# Designing a nanobody against a RelE/ParE family toxin

The target is a type II toxin-antitoxin system RelE/ParE family toxin from Dyadobacter.

Target sequence: MSYEIKWTPLAKDNYSETVSYIYDTWGEVSAEKFTDDLEASLKNRERFHFLGKPYALLPSVRELVLGKHQSLFYTVFENSVLILNLIDSRRKV

Starting nanobody, numbered sequentially rather than by an antibody scheme: QVQLQESGGGLVQAGGSLRLSCAVSGSIFRTALLGWYRQAPGKQREFVASIYGEEYKLYRDSVKGRFTISRDNAKNTVYLQMNSLKPEDTAVYYCNAVRFTRDPRTGLNIYWGQGTQVTVSS

The two are predicted to dock like this:
Amino acid sequence: MSYEIKWTPLAKDNYSETVSYIYDTWGEVSAEKFTDDLEASLKNRERFHFLGKPYALLPSVRELVLGKHQSLFYTVFENSVLILNLIDSRRKV
Amino acid sequence: QVQLQESGGGLVQAGGSLRLSCAVSGSIFRTALLGWYRQAPGKQREFVASIYGEEYKLYRDSVKGRFTISRDNAKNTVYLQMNSLKPEDTAVYYCNAVRFTRDPRTGLNIYWGQGTQVTVSS
């Protein structure tokens, strides 16, 4: 079954800034681990289908907790997932 | 200030059609996840349809093929075309917008309109 992941412009920007934050704070190895772990999570269709929960009673917006500090907000279309945002609670805005 | 204003509700016979409109503040219209929810008396608010950009549309299964969500970027307006209406579609319909942010405490903001009544008689 084909399974397409797409990103909004905001989500791409926040992902890039999160990776930069991790790199600047803990170095390249930590940043690479974060990106590798995220990519592995995105390939796991069952995480999107079963583990993400509707956010604030909005079934069109689901939240997947990626770890202690990060959450992914997304919506599921028929054969694709649109990443709406990624946040890291340690980042200052 | 974000505002959402619905219009187009009313009374219609089963099998009929209505088009709902929601005027959305221009500051969020182009980047928000926009949608429609509905609430019948004594029930929880339920998802009807959503749109992101021009091509990402999602529908509640019970309305697929009967309802169409669309948008007019020049008027900052999202529409819900409702065809083949059934008495079970009777509800207050709410426009919804979700703005995504960089703020790690929220990550998003949720906005609702005041609602418009749709009544489908048999």

Every structure and every effect on binding described here is predicted by a model, not measured.

## The three binding loops

Problem: The starting nanobody is our working design. Its Leu108, in CDR3, rests against the target's Tyr55 and Phe73. What does L108M do?

Solution: Predicted binding is unchanged, so leucine stays. Methionine meets the same two rings, and the binder's Val98 gains contact with target Leu58. Another flexible hydrophobic side chain apparently serves equally well.

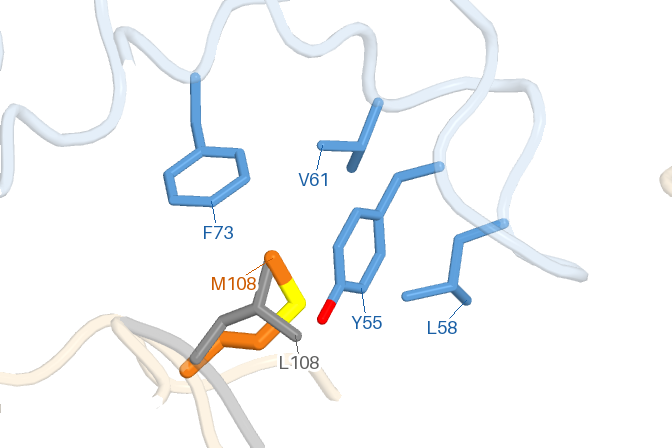
L108M, with the old side chain in gray, the new one in orange, and target Tyr55, Leu58, Val61 and Phe73 in blue. Here and below, any dashes link polar atoms that lie close in one sampled model; the discussion ignores those that don't recur across predictions.

Problem: Lys57 in CDR2 only grazes the target's Phe77. How does K57I fare?

Solution: The mutant ranks about level and is not kept. Isoleucine also just brushes the ring, so its hydrophobic surface probably goes unused. Elsewhere, binder Tyr52 picks up target Leu84.

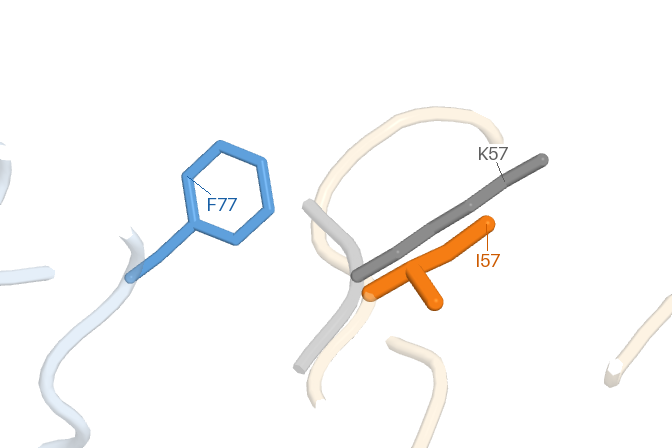
K57I beside target Phe77.

Problem: Pro104 in CDR3 lies against the target's Ser89, Arg91 and Val93. What follows from P104S?

Solution: The modelled interaction holds steady, and proline remains. Serine keeps the Ser89 contact and hydrogen-bonds to the backbone of Arg91, which may offset the lost packing.

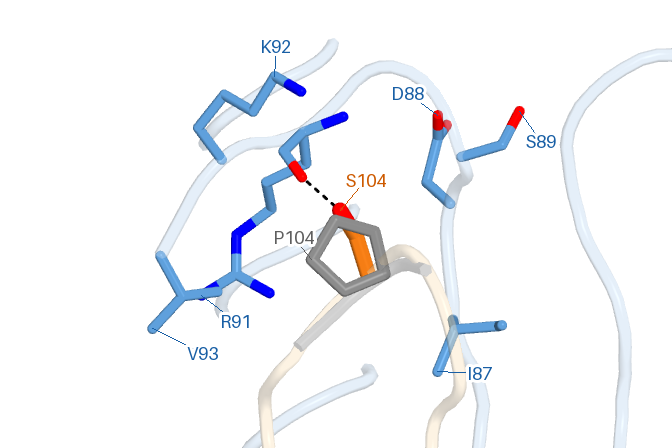
P104S with target Ser89, Arg91, Val93 and their neighbours.

Problem: Leu33 in CDR1 makes only glancing contact with the target's Ser60 and Val61. What happens with L33P?

Solution: The mutant ranks far lower and is dropped. It can no longer be placed reliably on the target. Proline restricts the backbone and removes an amide hydrogen, so it may distort the nanobody where CDR1 enters a strand.

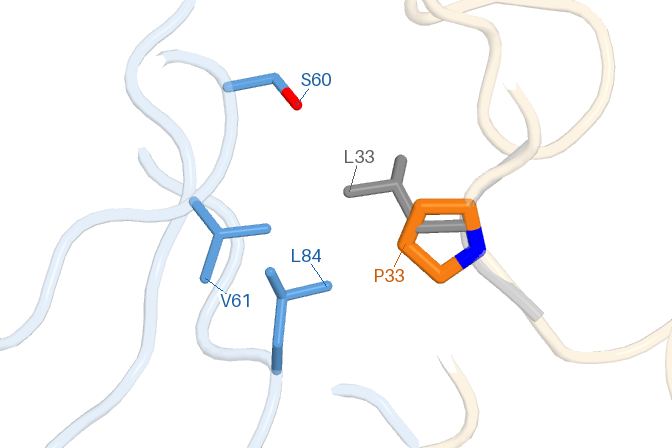
L33P near target Ser60, Val61 and Leu84.

Problem: Return to the binder's Leu108, against target Tyr55 and Phe73. What would you expect of L108R?

Solution: Predicted binding is sharply reduced, and leucine stays. No convincing arrangement of the complex emerges. Since methionine is tolerated, the likely trouble is burying a long, charged side chain in a hydrophobic patch.

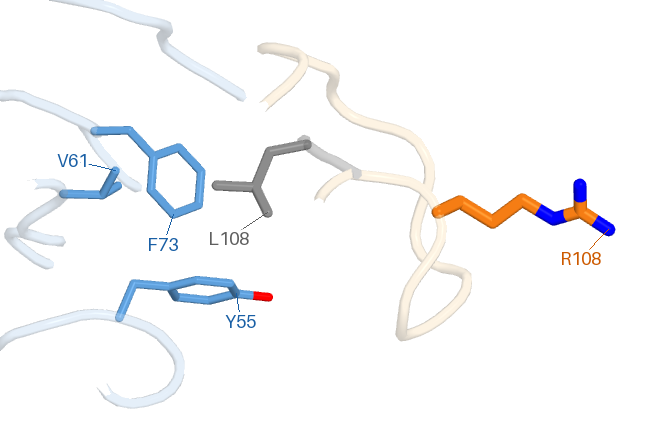
L108R, laid onto the working design's pose, with target Tyr55, Val61 and Phe73.

Problem: Asp103 in CDR3 scarcely reaches the target's Ile87 and Val93. Where does D103Y rank?

Solution: It ranks lower and is set aside. Tyrosine settles against Val93, but the binder's Pro104 loses its own contact there. The ring may simply displace its neighbour, or the aspartate may help shape the loop.

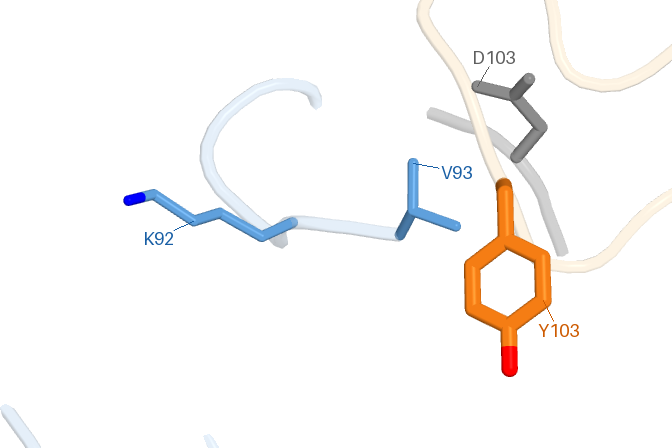
D103Y beside target Lys92 and Val93.

Problem: Val98, near the base of CDR3, lightly touches the target's Leu58. What is the effect of V98H?

Solution: The modelled interaction gets much weaker, so valine is retained. The binder's placement is too uncertain to read contacts from. Histidine is larger and more polar, and plausibly fits poorly beside this hydrophobic surface.

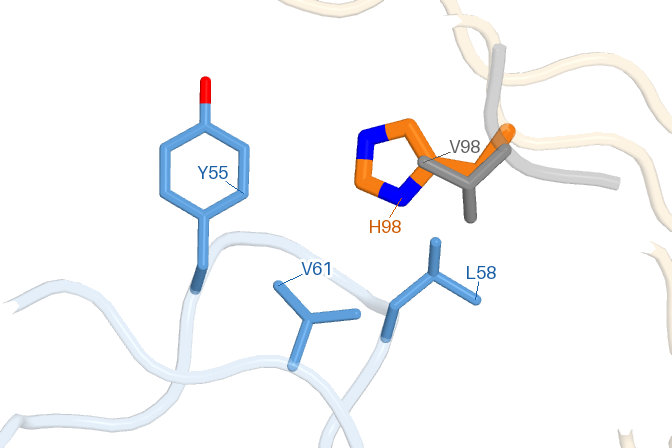
V98H with target Tyr55, Leu58 and Val61.

## CDR2 and the surface around target Phe77

Problem: The binder's Tyr56 leans on target Lys6, Phe77 and Leu82. Y56F removes its hydroxyl. What results?

Solution: The two designs are comparable by the score, and the edit is not adopted. Phenylalanine keeps the same partners, while binder Glu55 forms a salt bridge with target Lys6. The hydroxyl seems dispensable.

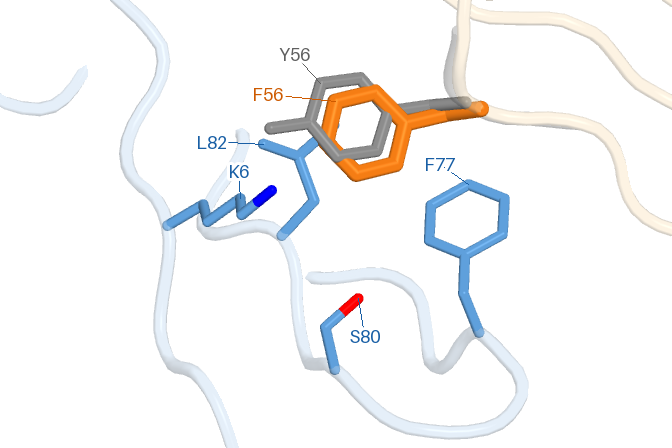
Y56F among target Lys6, Phe77, Ser80 and Leu82.

Problem: Y56W puts a larger ring against those same target residues. How does it compare?

Solution: Predicted binding is essentially unchanged, as is the working design. Tryptophan additionally reaches target Ser80, while binder Pro104 loses target Ser89. Extra aromatic surface appears to bring no net benefit.

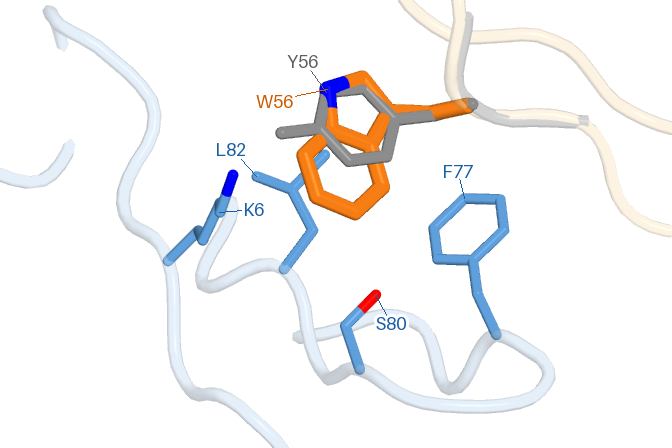
Y56W among target Lys6, Phe77, Ser80 and Leu82.

Problem: The binder's Lys57 sits at the fringe of target Phe77. What about K57R, which keeps the charge?

Solution: The ranking hardly moves, and lysine stays. Arginine remains marginal to the ring, probably too peripheral to matter. Binder Tyr52 again gains target Leu84.

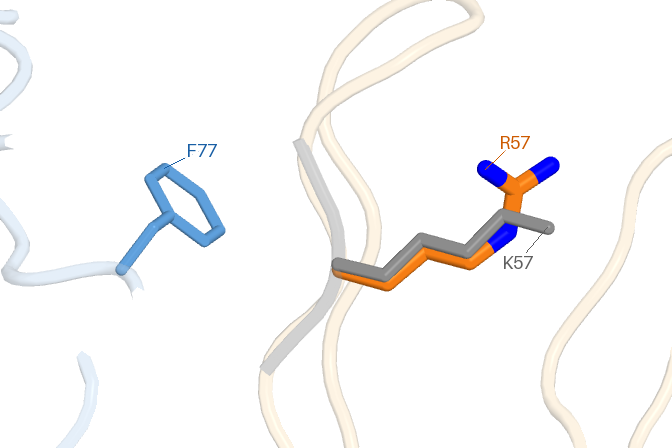
K57R next to target Phe77.

## Around target Asn85 and the first helix

Problem: Gly107 in CDR3 makes a backbone hydrogen bond to the target's Asn85. What does adding a methyl group, G107A, do?

Solution: The modelled interaction is about as strong as before, and glycine is kept. Alanine preserves the bond and touches target Phe73 and Ile87. There seems to be room for a methyl, but little reward.

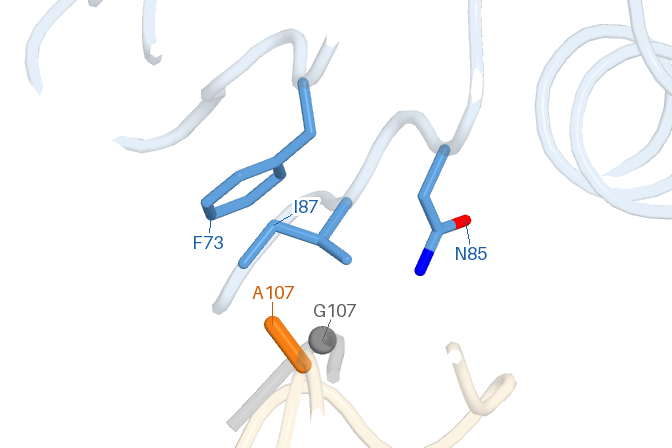
G107A with target Phe73, Asn85 and Ile87.

Problem: The binder's Arg102 forms a salt bridge with target Glu17, contacts Val93 and lies near the like-charged Arg91. How does R102A fare?

Solution: It ranks about the same and is not carried forward. Alanine only skims target Leu10, Asn14, Arg91 and Val93, and binder Pro104 loses Val93. Relief from repulsion may balance the lost salt bridge.

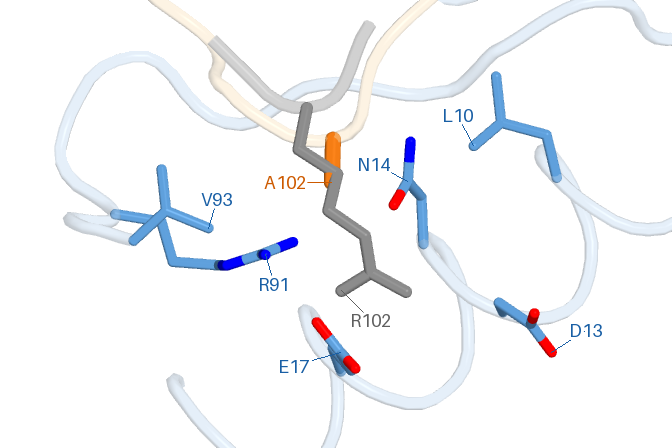
R102A with target Leu10, Asn14, Glu17, Arg91 and Val93.

Problem: Tyr52 in CDR2 covers the target's Thr8 and Leu82. What comes of Y52R?

Solution: This mutant is inferior by the score, so tyrosine stays. Arginine holds Leu82 but loses Thr8. A broad, neutral ring probably covers this uncharged surface better than a flexible, charged chain.

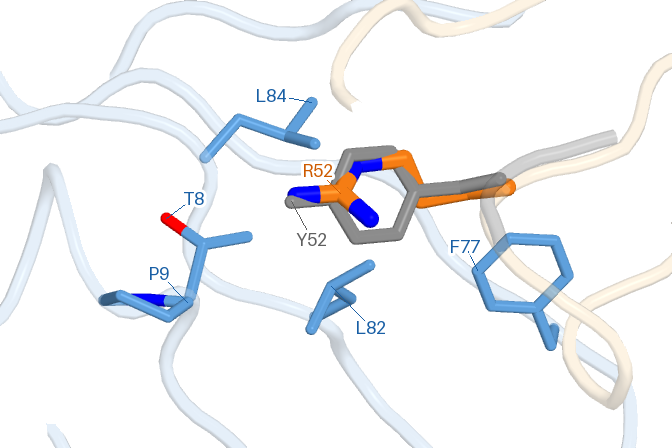
Y52R near target Thr8, Pro9, Phe77, Leu82 and Leu84.

Problem: Phe100 in CDR3 sits against the target's Leu84 and Asn85. What do you expect from F100P?

Solution: Predicted binding is improved, and F100P enters the working design. Proline contacts target Leu10 and Asn85, while binder Leu33 takes over Leu84. Binder Arg105 reaches target Ser89, and binder Tyr56 trades target Leu82 for a hydrogen bond to Glu4. The binder's Phe47 and Leu58 lose target Pro59 and Ser60, respectively. Such scattered changes suggest that the small, rigid residue lets the whole nanobody settle differently.

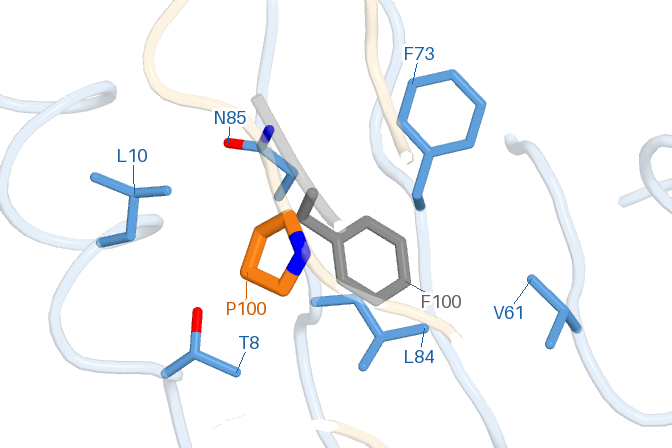
F100P with target Leu10, Leu84, Asn85 and nearby residues.

## The CDR3 and CDR2 sides of the interface

Problem: The binder's Arg105 now rests on target Ser89. What does R105K do?

Solution: Predicted binding is about the same, and arginine remains. Lysine only brushes Ser89, which suggests that this contact contributes little.

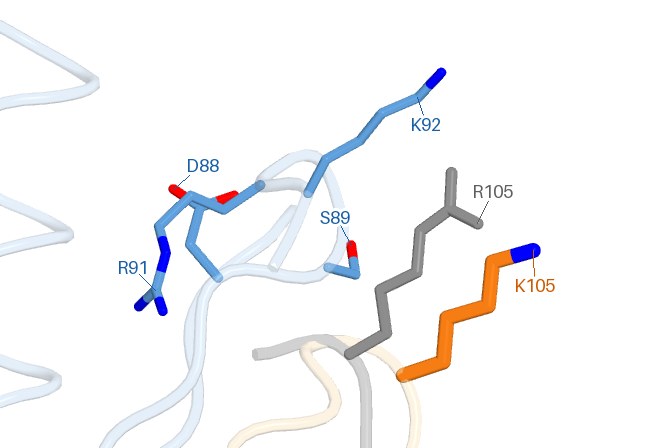
R105K beside target Asp88, Ser89, Arg91 and Lys92.

Problem: The binder's Tyr56 now hydrogen-bonds to target Glu4 and lies against Lys6 and Phe77. Where does Y56L rank?

Solution: It ranks higher, and Y56L joins F100P in the working design. Leucine keeps Lys6 and Phe77 and gives up the hydrogen bond, so the contacts alone do not explain the gain. A smaller hydrophobic side chain may fit better, although phenylalanine and tryptophan are compared only without Pro100.

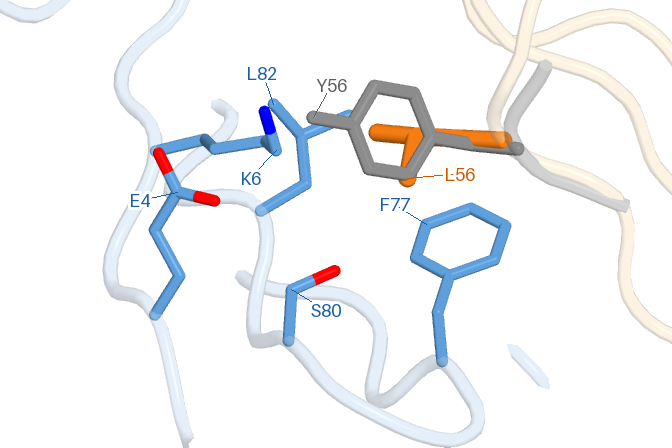
Y56L among target Glu4, Lys6, Phe77, Ser80 and Leu82.

Problem: Next door, binder Lys57 still hardly meets target Phe77. What happens with K57L?

Solution: The mutant is level by the score and is not kept. Leucine stays at the margin, like isoleucine and arginine, so this position probably faces mostly away from the target. Elsewhere, binder Arg105 gains target Arg91.

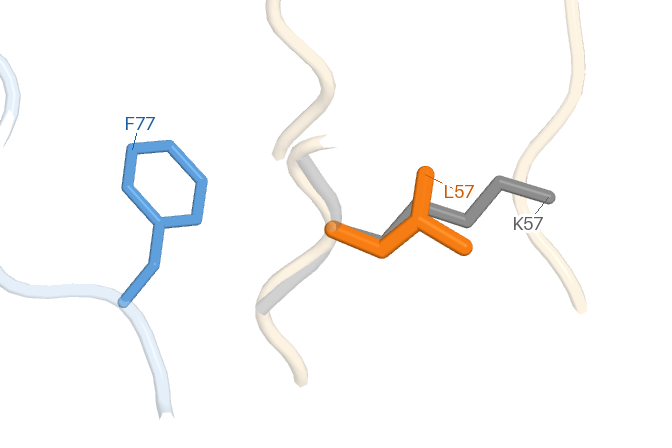
K57L beside target Phe77.

Problem: The binder's Pro100 touches target Leu10 and Asn85. With Leu56 present, what does the reverse edit, P100F, do?

Solution: The modelled interaction gets far weaker, and proline stays. Phenylalanine gives up Leu10, keeps Asn85 and reclaims target Leu84 from binder Leu33, while binder Ile110 loses target Tyr55. The size of the drop suggests that the benefit of Leu56 depends on Pro100.

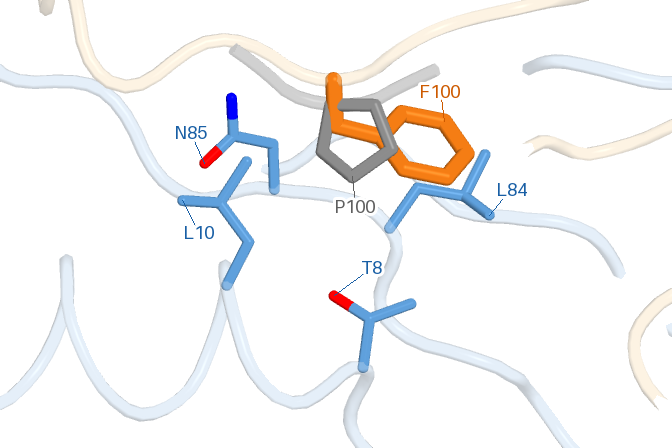
P100F with target Thr8, Leu10, Leu84 and Asn85.

Problem: In the working design, Arg102 now lies along the target's Leu10. How does R102K compare?

Solution: Predicted binding is unchanged, and arginine is retained. Lysine keeps Leu10 and adds a salt bridge to target Glu17. Together with R102A, this suggests that the charge pair is worth little, perhaps because water competes for it.

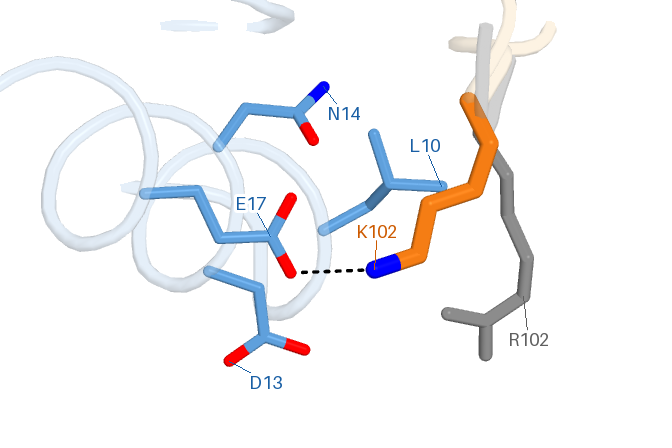
R102K near target Leu10, Asp13, Asn14 and Glu17.

## The whole interface

The best design carries F100P and Y56L. It is far superior to the start by the score, and its interface is predicted with confidence.

Final sequence: QVQLQESGGGLVQAGGSLRLSCAVSGSIFRTALLGWYRQAPGKQREFVASIYGEELKLYRDSVKGRFTISRDNAKNTVYLQMNSLKPEDTAVYYCNAVRPTRDPRTGLNIYWGQGTQVTVSS

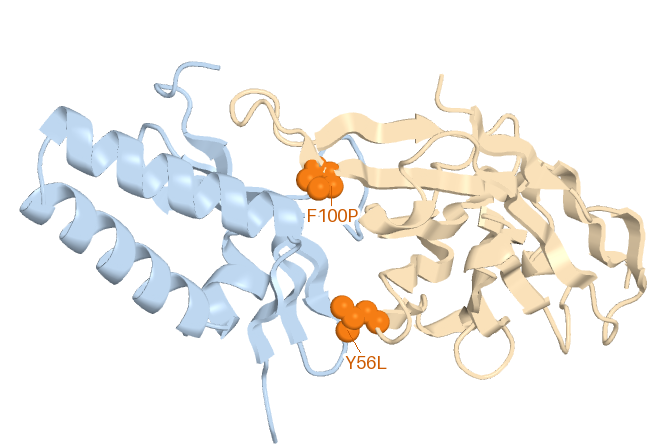
The final complex, with the target in pale blue, the binder in pale orange, and the F100P and Y56L side chains as orange spheres.

What does this target want from a binder? The predictions favor hydrophobic packing around backbone hydrogen bonds. In CDR3, the backbones of Thr101 and Gly107 bond to target Asn85, and Thr101 also bonds to Asn14. Proline is preferred to phenylalanine at binder position 100, where it meets target Leu10 and leaves Leu84 accessible to binder Leu33. Position 108 suits leucine or methionine against target Tyr55 and Phe73.

In CDR2, the predictions favor tyrosine at 52, over target Thr8 and Leu82. With Pro100 present, they favor leucine at 56, against target Lys6 and Phe77. The binder's Tyr37, Phe47, Val98, Ile110 and Trp112 cover the target loop from Tyr55 to Val61, though of these only Val98 is tested.

The edits to avoid, by these predictions, are arginine at binder positions 52 or 108, histidine at 98, tyrosine at 103 and proline at 33. The last three show that a residue with little target contact can still matter. Binder positions 57, 102, 104, 105 and 107 tolerate the edits tried, but their added contacts and salt bridges bring no predicted gain.